# Mutational analysis of an antibody Fv against a helix-turn-helix protein

The target was a helix-turn-helix DNA binding domain protein from unclassified Caudoviricetes.

Target sequence: MSTAPELSYDEIAALVGVSADTIRTYQKRAVANRRAGAPRPTDLPEPRRRVGQSPLWDGDEISEWIKARENRALAAREASA

Starting Fv, numbered sequentially along each chain: VH: QVQLVQSGAEVKKPGSSVKVSCKASGGSLSDHYVSWVRQAPGQGLEWMGWIYPEFGSTNYAQKFQGRVIITADESSNTAYMELNSLKSEDTAVYYCAKFQGDDSDDDDDGVDEYDIIWGQGTMVTVSS VL: DIVLTQTPLSLPVSLGDQASISCRSSQSLYQKFDISLVHWYLQKPGQSPKLLIYKRFNRASGVPDRFSGSGSGTDFTLKISRVEAEDLGVYFCSQIGLGPGITFGAGTKLELK

Structure prediction before any mutation:
């Protein structure tokens, strides 16, 4: 049971530095991959719960996803240097 | 590409309110958050709050909670910041700032374009 | 709340010098993962702030390669390898935290000796 905060689309977007539309695109892709039985390690984690139609994510899972994303960005930056 | 043009300078009396506008051109205001940041003369930057216009969701700095109202009108591509119960210490330049960025479309590998576009600033002077 | 502490507050230099500005965050994005997405801005006199470095070490479009960002944990650094006259002004770091909002450092004034 995580004590991390729960995060909305726009909070994740702000933390990552992308648009909320981009986070929605990540979510759509992750859902489609899971439904196809082909989840990817880079997929946005599943929401922990919903409030109405608004998904909320666990902050621990999002932080791990952000760390992995930053590691990929660092690797890409080093490869082009 | 996107430009933010703010309303003109204002002189206000203590106890009154001010509403500063921030109009976007060359792109939509609605696709990213818009922040309001102020700077008192000779001082640093102080974040006041933001709005995500697509959702209408707002977040305000604790210092301004209850005094600031941030809104957006998608039809006019304009954001607004209203500050109530003005005091002399509210004398500052008020900026709007919009995130302007995009993700790389290659495998979502975490490489992004990122920018923040700032308005020109609006001087608000509060004096008796 | 996150506090960003910049040092020094004033940095006198000669043109051609290397300059180094520190930003220390009171906490990371989430303590367990030690992630902070620190951004750097330059404000020249009479102008709006301008983004220089985003997410610790990425140069914004049009920023010359004499600017570099680095850091880990809660300690971050902006370096200018050879200061030019156009680099003079006030530098701010910023961070977005999980308790939503943007925090700015107090600023570092880069000025001629």
């Amino acid at each position: 049971m995580s004590t991390a905060p729960e995060l909305s689309y726009d909070e994740i977007a702000a933390l990552v530095g992308v648009s909320a539309d981009t986070i929605r695109t990540y979510q759509k892709r992750a859902v489609a991959n899971r439904r196809a039985g082909a989840p990817r390690p880079t997929d946005l984690p599943e929401p922990r719960r919903r409030v109405g139609q608004s998904p909320l994510w666990d902050g621990d899972e999002i932080s791990e996803w952000i760390k992995a994303r930053e590691n990929r960005a660092l690797a890409a930056r080093e490869a082009s240097a | 590409q996107v430009q933010l043009v703010q309303s003109g300078a204002e002189v206000k009396k203590p106890g009154s309110s001010v509403k500063v506008s921030c109009k976007a051109s060359g792109g939509s205001l609605s696709d990213h958050y818009v922040s309001w940041v102020r700077q008192a003369p000779g001082q640093g930057l102080e974040w006041m709050g933001w709005i995500y216009p697509e959702f209408g969701s707002t977040n305000y700095a604790q210092k301004f909670q209850g005094r600031v109202i941030i809104t957006a009108d998608e039809s006019s591509n304009t954001a607004y910041m209203e500050l109530n119960s003005l005091k002399s210490e509210d004398t500052a330049v008020y900026y709007c700032a919009k995130f302007q960025g995009d993700d790389s479309d290659d495998d979502d590998d975490g490489v992004d374009e990122y920018d923040i576009i700032w308005g020109q600033g609006t001087m608000v002077t509060v004096s008796s | 709340d996150i506090v960003l502490t910049q040092t020094p507050l004033s940095l006198p230099v000669s043109l051609g010098d290397q300059a180094s500005i520190s930003c220390r965050s009171s906490q990371s994005l989430y303590q367990k993962f030690d992630i902070s997405l620190v951004h750097w801005y330059l404000q020249k006199p009479g102008q709006s702030p301008k983004l220089l470095i985003y997410k610790r070490f990425n140069r914004a479009s049009g920023v010359p390669d004499r600017f570099s960002g680095s850091g880990s944990g809660t300690d971050f650094t902006l370096k200018i390898s050879r200061v030019e006259a156009e680099d003079l002004g006030v530098y701010f770091c910023s961070q977005i935290g999980l308790g939503p909002g943007i925090t700015f450092g107090a600023g570092t004034k880069l000025e001629l000796k």

All structures and binding outcomes were computed predictions, not measurements.

## Variant 1

The heavy-chain F55Y + light-chain L29V variant looked like a worse predicted binder than the starting design. F55 had rested against target D10, A20 and R24, and L29 against target L15. The variant could not be placed reliably, so the added hydroxyl and the shortened side chain both remained possible causes.

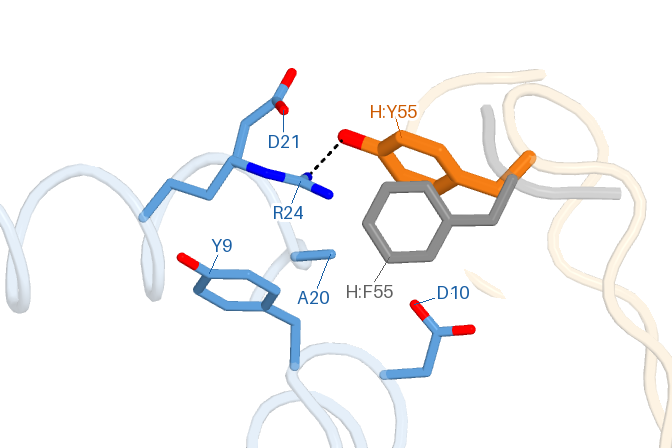
Heavy-chain F55Y near target D10, A20 and R24, with the old side chain gray, the new one orange and target residues blue. Each close-up shows one of several predicted models, with close polar atoms joined by dashes; only those that persist from model to model count as bonds in the text.

## Variant 2

All told, heavy-chain W50V + light-chain L29V was predicted to bind more weakly. W50 had covered target A14, and L29 had met target L15. No dependable pose emerged, but the smaller valines may have fallen short of this hydrophobic patch.

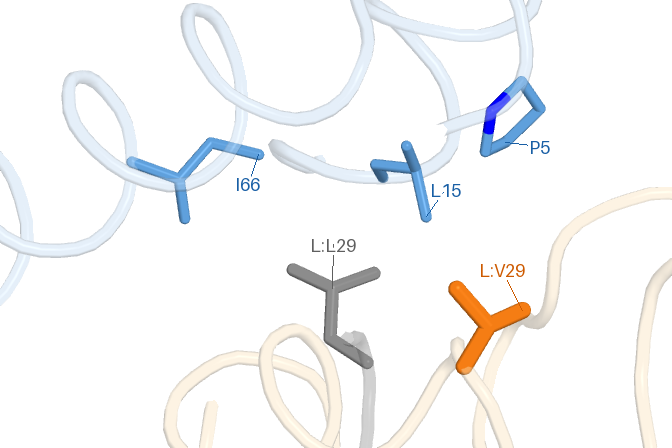
Light-chain L29V laid onto the earlier pose, near target P5, L15 and I66.

## Variant 3

Once heavy-chain D108E + light-chain I96Y was introduced, the modelled interaction weakened. D108 had only grazed target R29, T42 and R72, whereas I96 had packed against target A14. Glutamate preserved the charge, making the bulky tyrosine the likelier cause, although the new geometry was uncertain.

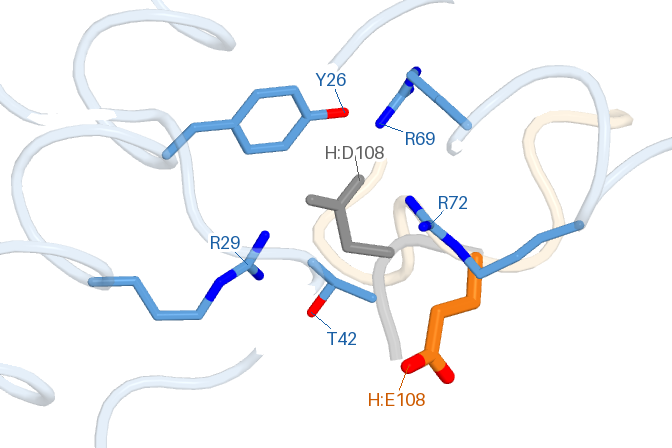
Heavy-chain D108E near target R29, T42 and R72.

## Variant 4

When introduced, heavy-chain Y114H + light-chain L98Y impaired predicted binding and left the pose unresolved. Y114 had lain over target G17, and L98 among target P5, L7 and L15. Histidine may have covered the glycine less well, or tyrosine may have crowded the aliphatic cluster.

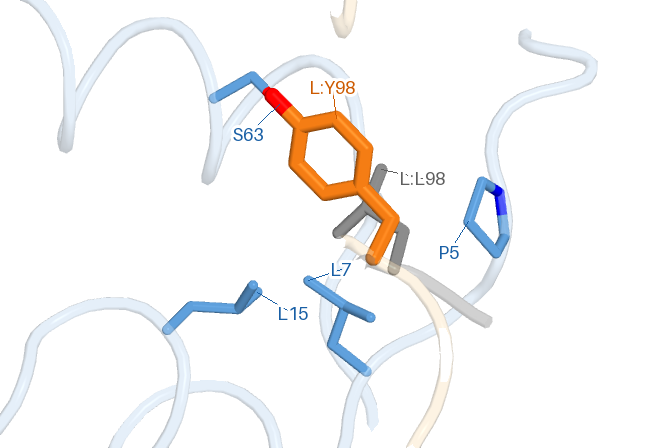
Light-chain L98Y laid onto the earlier pose, near target P5, L7 and L15.

## Variant 5

Heavy-chain F99R + G110D, both in CDR-H3, decreased predicted affinity. F99 had packed against target G17 and V18, while G110 had brushed target R69 and A73. No reliable pose was found, but placing a charge against the nonpolar contact was plausibly costly.

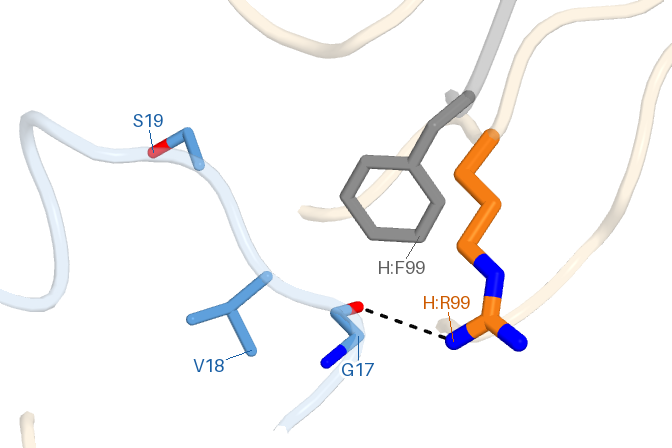
Heavy-chain F99R near target G17, V18 and S19.

## Variant 6

Predicted binding strength for heavy-chain D103K + light-chain L37F seemed lower than for the starting design, still the best so far. D103 had hydrogen-bonded to target Y26 and formed a salt bridge with target R69; L37 had contacted target L15 and E70. Charge reversal could have turned attraction into repulsion, though no trustworthy pose confirmed this.

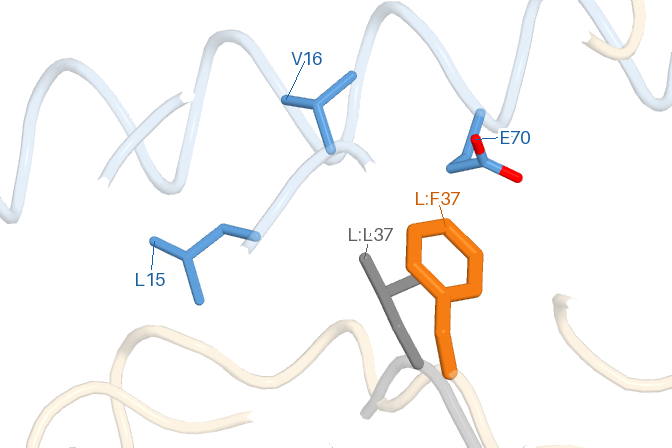
Light-chain L37F near target L15, V16 and E70.

## Variant 7

The heavy-chain Y33I + S104D variant looked like a better predicted binder and was carried forward. I33 retained the contact with target A14. Unlike the serine, D104 engaged target Y26, taking over packing and hydrogen bonding from heavy-chain D103. Heavy-chain Y52, E54 and D102 gained contacts with target A13, A20 and V18, respectively, perhaps outweighing the lost salt bridge between heavy-chain D112 and target R69.

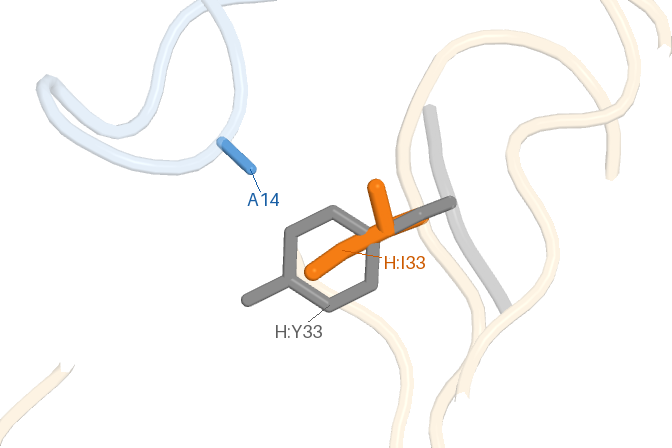
Heavy-chain Y33I near target A14.

## Variant 8

Overall, heavy-chain Y52F + light-chain R56H was predicted to bind more strongly, and both mutations were kept. F52 still packed against target D10, A13 and A20 but lacked tyrosine's hydrogen bonds to the target backbone at V18 and A20. H56 barely reached target E70, formerly arginine's salt-bridge partner. Light-chain I35 gained contact with target I66, yet the contacts did not readily explain the improvement.

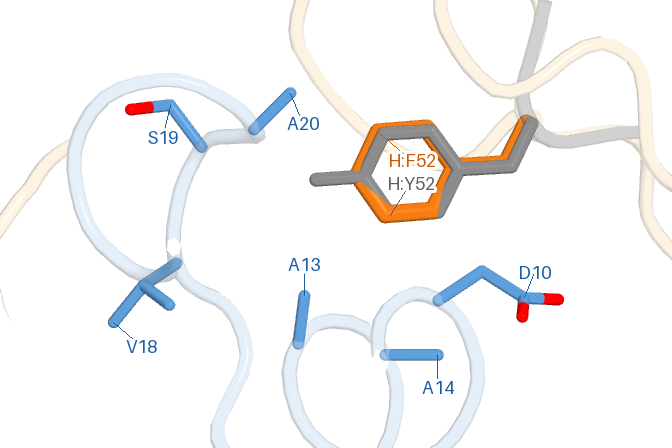
Heavy-chain Y52F near target D10, A13 and A20.

## Variant 9

With heavy-chain F99W + light-chain Y30T in place, the modelled interaction weakened sharply. F99 had lain against target G17, and Y30 against target S63. The complex could not be modelled confidently; the indole may have been too large, or threonine too short.

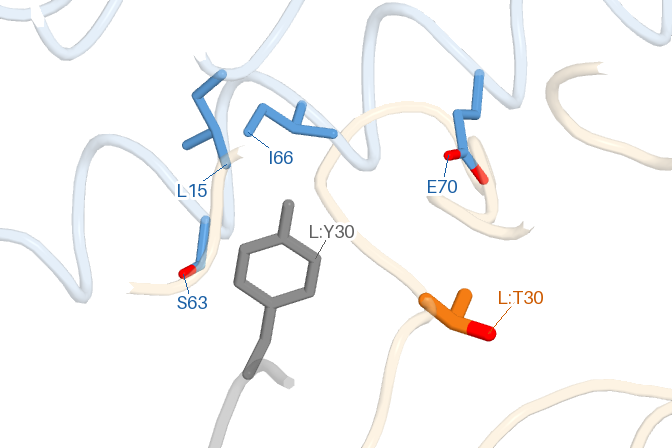
Light-chain Y30T laid onto the earlier pose, near target S63 and I66.

## Variant 10

Introducing heavy-chain D103W + light-chain F57W had little effect on predicted binding, and neither mutation was kept. W103 exchanged the salt bridge to target R69 for packing against target V16, V18, W65, I66 and R69. W57 added target E70 to its contacts with target L74 and R77. Meanwhile, heavy-chain D31, F52 and E54 lost their hold on target A20, possibly cancelling these gains.

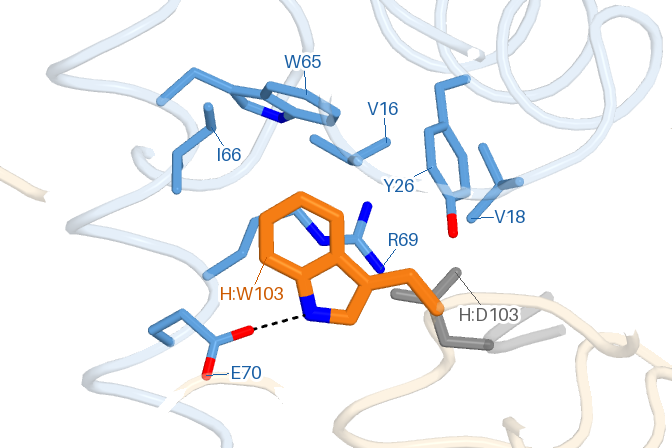
Heavy-chain D103W near target V18, Y26, W65 and R69.

## Variant 11

The heavy-chain H32N + light-chain P100L change lowered predicted affinity. H32 had packed against target V18 and S19 and hydrogen-bonded to the S19 backbone; N32 merely bonded to the V18 backbone. L100 reached target L15 as well as E11, but this apparently did not offset the lost packing and further heavy-chain losses at target A14 and A20.

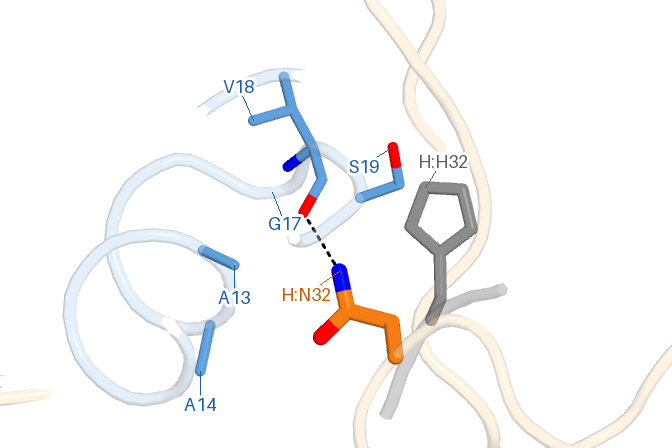
Heavy-chain H32N near target V18 and S19.

## Variant 12

Computed binding for heavy-chain F52V + light-chain L37I seemed far weaker than for the best design so far. F52 had spanned target D10, A13 and A20, and L37 had touched target I66. With no credible pose, it could only be inferred that valine was too small or that isoleucine's branching fitted poorly.

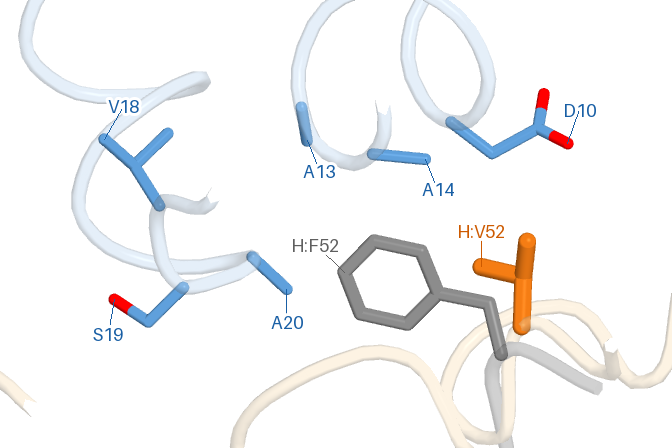
Heavy-chain F52V laid onto the earlier pose, near target D10, A13 and A20.

## Variant 13

The light-chain F33L + G99R variant looked like a better predicted binder and became the best design so far. Whereas F33 had contacted target S63, L33 settled against target P5, L7 and G59, a nonpolar surface likely to suit leucine. G99 had made no steady contact, and R99 only skimmed target E11, although their charges were complementary. Light-chain D34 and L98 also gained packing against target K67 and E11, respectively.

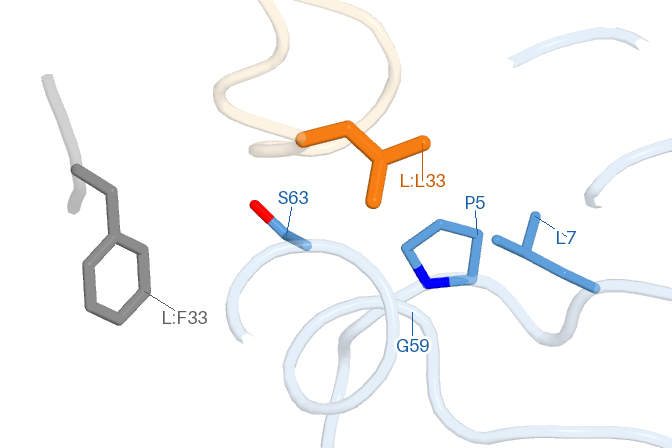
Light-chain F33L near target P5, L7, G59 and S63, with the old binder laid onto the new pose.

## Variant 14

All told, heavy-chain F99Q + D112M was predicted to bind far more weakly, with no well-defined pose. D112 had no persistent target contact by this stage, so removing the F99 ring from target G17 was the more plausible cause.

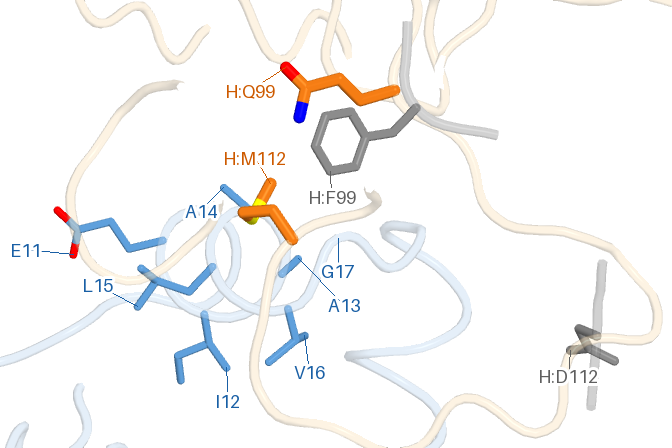
Heavy-chain F99Q + D112M laid onto the earlier pose, with target residues E11 to G17.

## Variant 15

Once light-chain Q31Y + L33H was introduced, the predicted interaction weakened greatly. Q31 had not consistently touched the target, while L33 had lain against target P5, L7 and G59. The pose was uncertain, but polar histidine may have suited that surface poorly, or tyrosine may have disturbed CDR-L1.

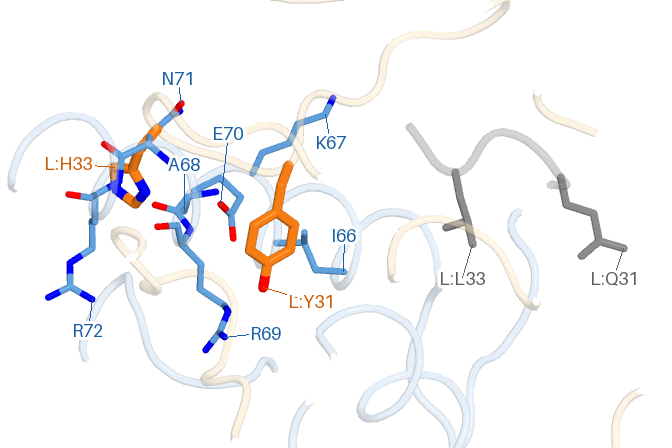
Light-chain Q31Y + L33H laid onto the earlier pose, with target residues I66 to R72.

## Variant 16

In this binder, light-chain L37D + G97A impaired predicted binding. L37 had packed against target E70, and D37 instead placed a negative charge beside it, probably causing repulsion. Position 97 remained at the edge of target L15, while heavy-chain D31, F52 and E54 lost contact with target A20. New contacts with target V18, Y26 and E70 apparently did not compensate.

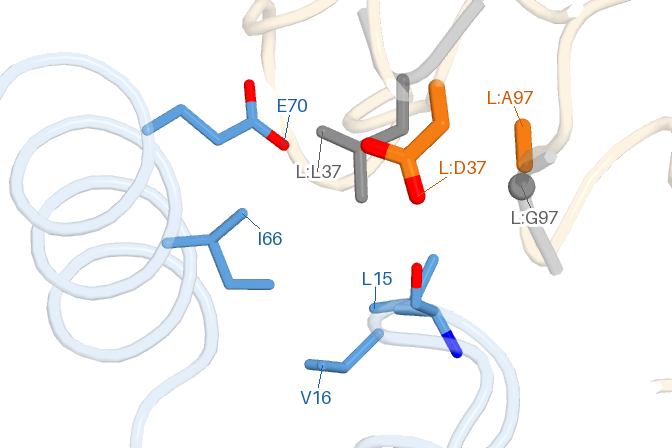
Light-chain L37D + G97A near target L15 and E70.

## Variant 17

The heavy-chain I33W + F52W change greatly decreased predicted affinity. I33 had met target A14, and F52 target D10, A13 and A20. No reliable structure resulted, but tryptophans at both sites may have overfilled this closely packed region.

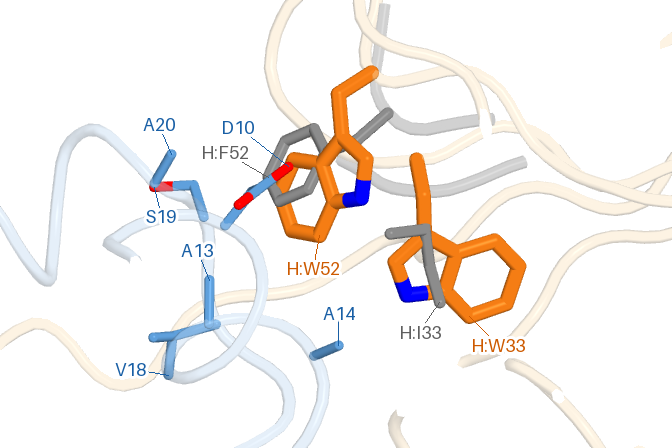
Heavy-chain I33W + F52W near target D10, A13, A14 and A20.

## Variant 18

Predicted binding strength for heavy-chain F52Y + light-chain L37F seemed lower than for the best design so far. Y52 regained its hydrogen bonds to the target backbone at V18 and A20 but stopped packing against target D10 and A20. F37 reached target L15 and I66 as well as E70, while light-chain K55 lost contact with target E70. As in variant 8, the tyrosine's hydrogen bonds brought no evident advantage.

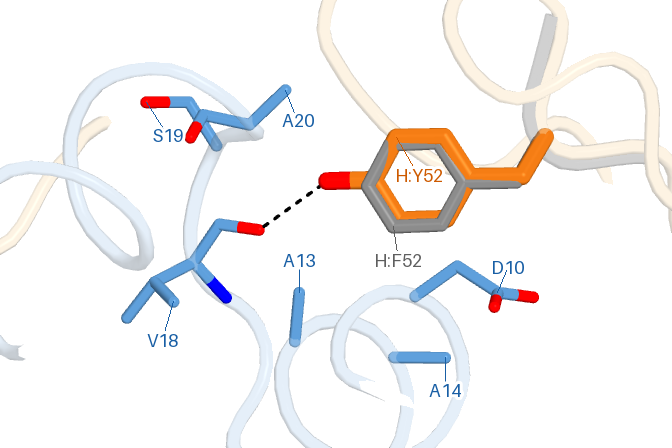
Heavy-chain F52Y near target D10, A13, V18 and A20.

## Final design and predicted preferences

The best design was variant 13, carrying heavy-chain Y33I + Y52F + S104D and light-chain F33L + R56H + G99R. It was predicted to bind far better than the start, with moderate confidence in its interface.

Final sequence: VH: QVQLVQSGAEVKKPGSSVKVSCKASGGSLSDHIVSWVRQAPGQGLEWMGWIFPEFGSTNYAQKFQGRVIITADESSNTAYMELNSLKSEDTAVYYCAKFQGDDDDDDDDGVDEYDIIWGQGTMVTVSS VL: DIVLTQTPLSLPVSLGDQASISCRSSQSLYQKLDISLVHWYLQKPGQSPKLLIYKHFNRASGVPDRFSGSGSGTDFTLKISRVEAEDLGVYFCSQIGLRPGITFGAGTKLELK

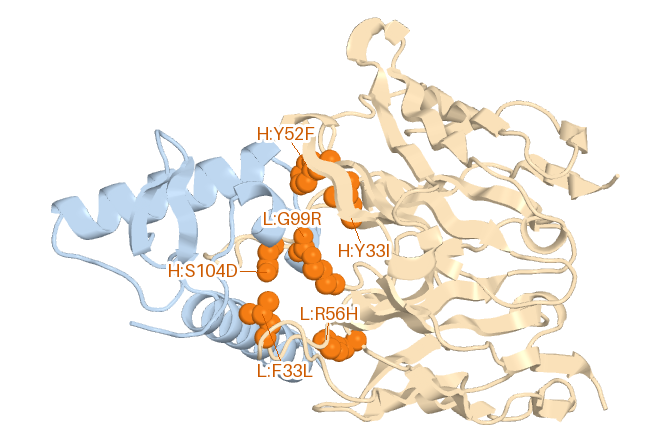
The final complex, with the target pale blue, the binder pale orange and side chains differing from the start as orange spheres.

Because mutations always came in pairs, preferences at single positions remained inferences. The predictions favored close packing over target residues D10 to A20, a stretch rich in small side chains. In the heavy chain, this meant aliphatic I33 and aromatic W50 on target A14, phenylalanines at 52 and 55 on target D10 and A20, H32 on target V18 and S19, and aromatic F99 and Y114 over target G17.

In the light chain, the favored design used aliphatic L33, I35, L37 and L98 against target P5, L7, L15, I66 and E70, with F57 against target L74 and R77. Acidic residues met the target's basic ones: heavy-chain E54 paired with target R24, heavy-chain D106 with target R29 and R69, heavy-chain D107 with target R40, and light-chain D34 with target K67.

The predictions disfavored every variant that replaced heavy-chain F52, heavy-chain F99 or light-chain L37. They also argued against like charges, such as aspartate at light-chain 37 or lysine at heavy-chain 103. Extra bulk or hydrogen bonding brought no predicted benefit when packing around target A20 was lost.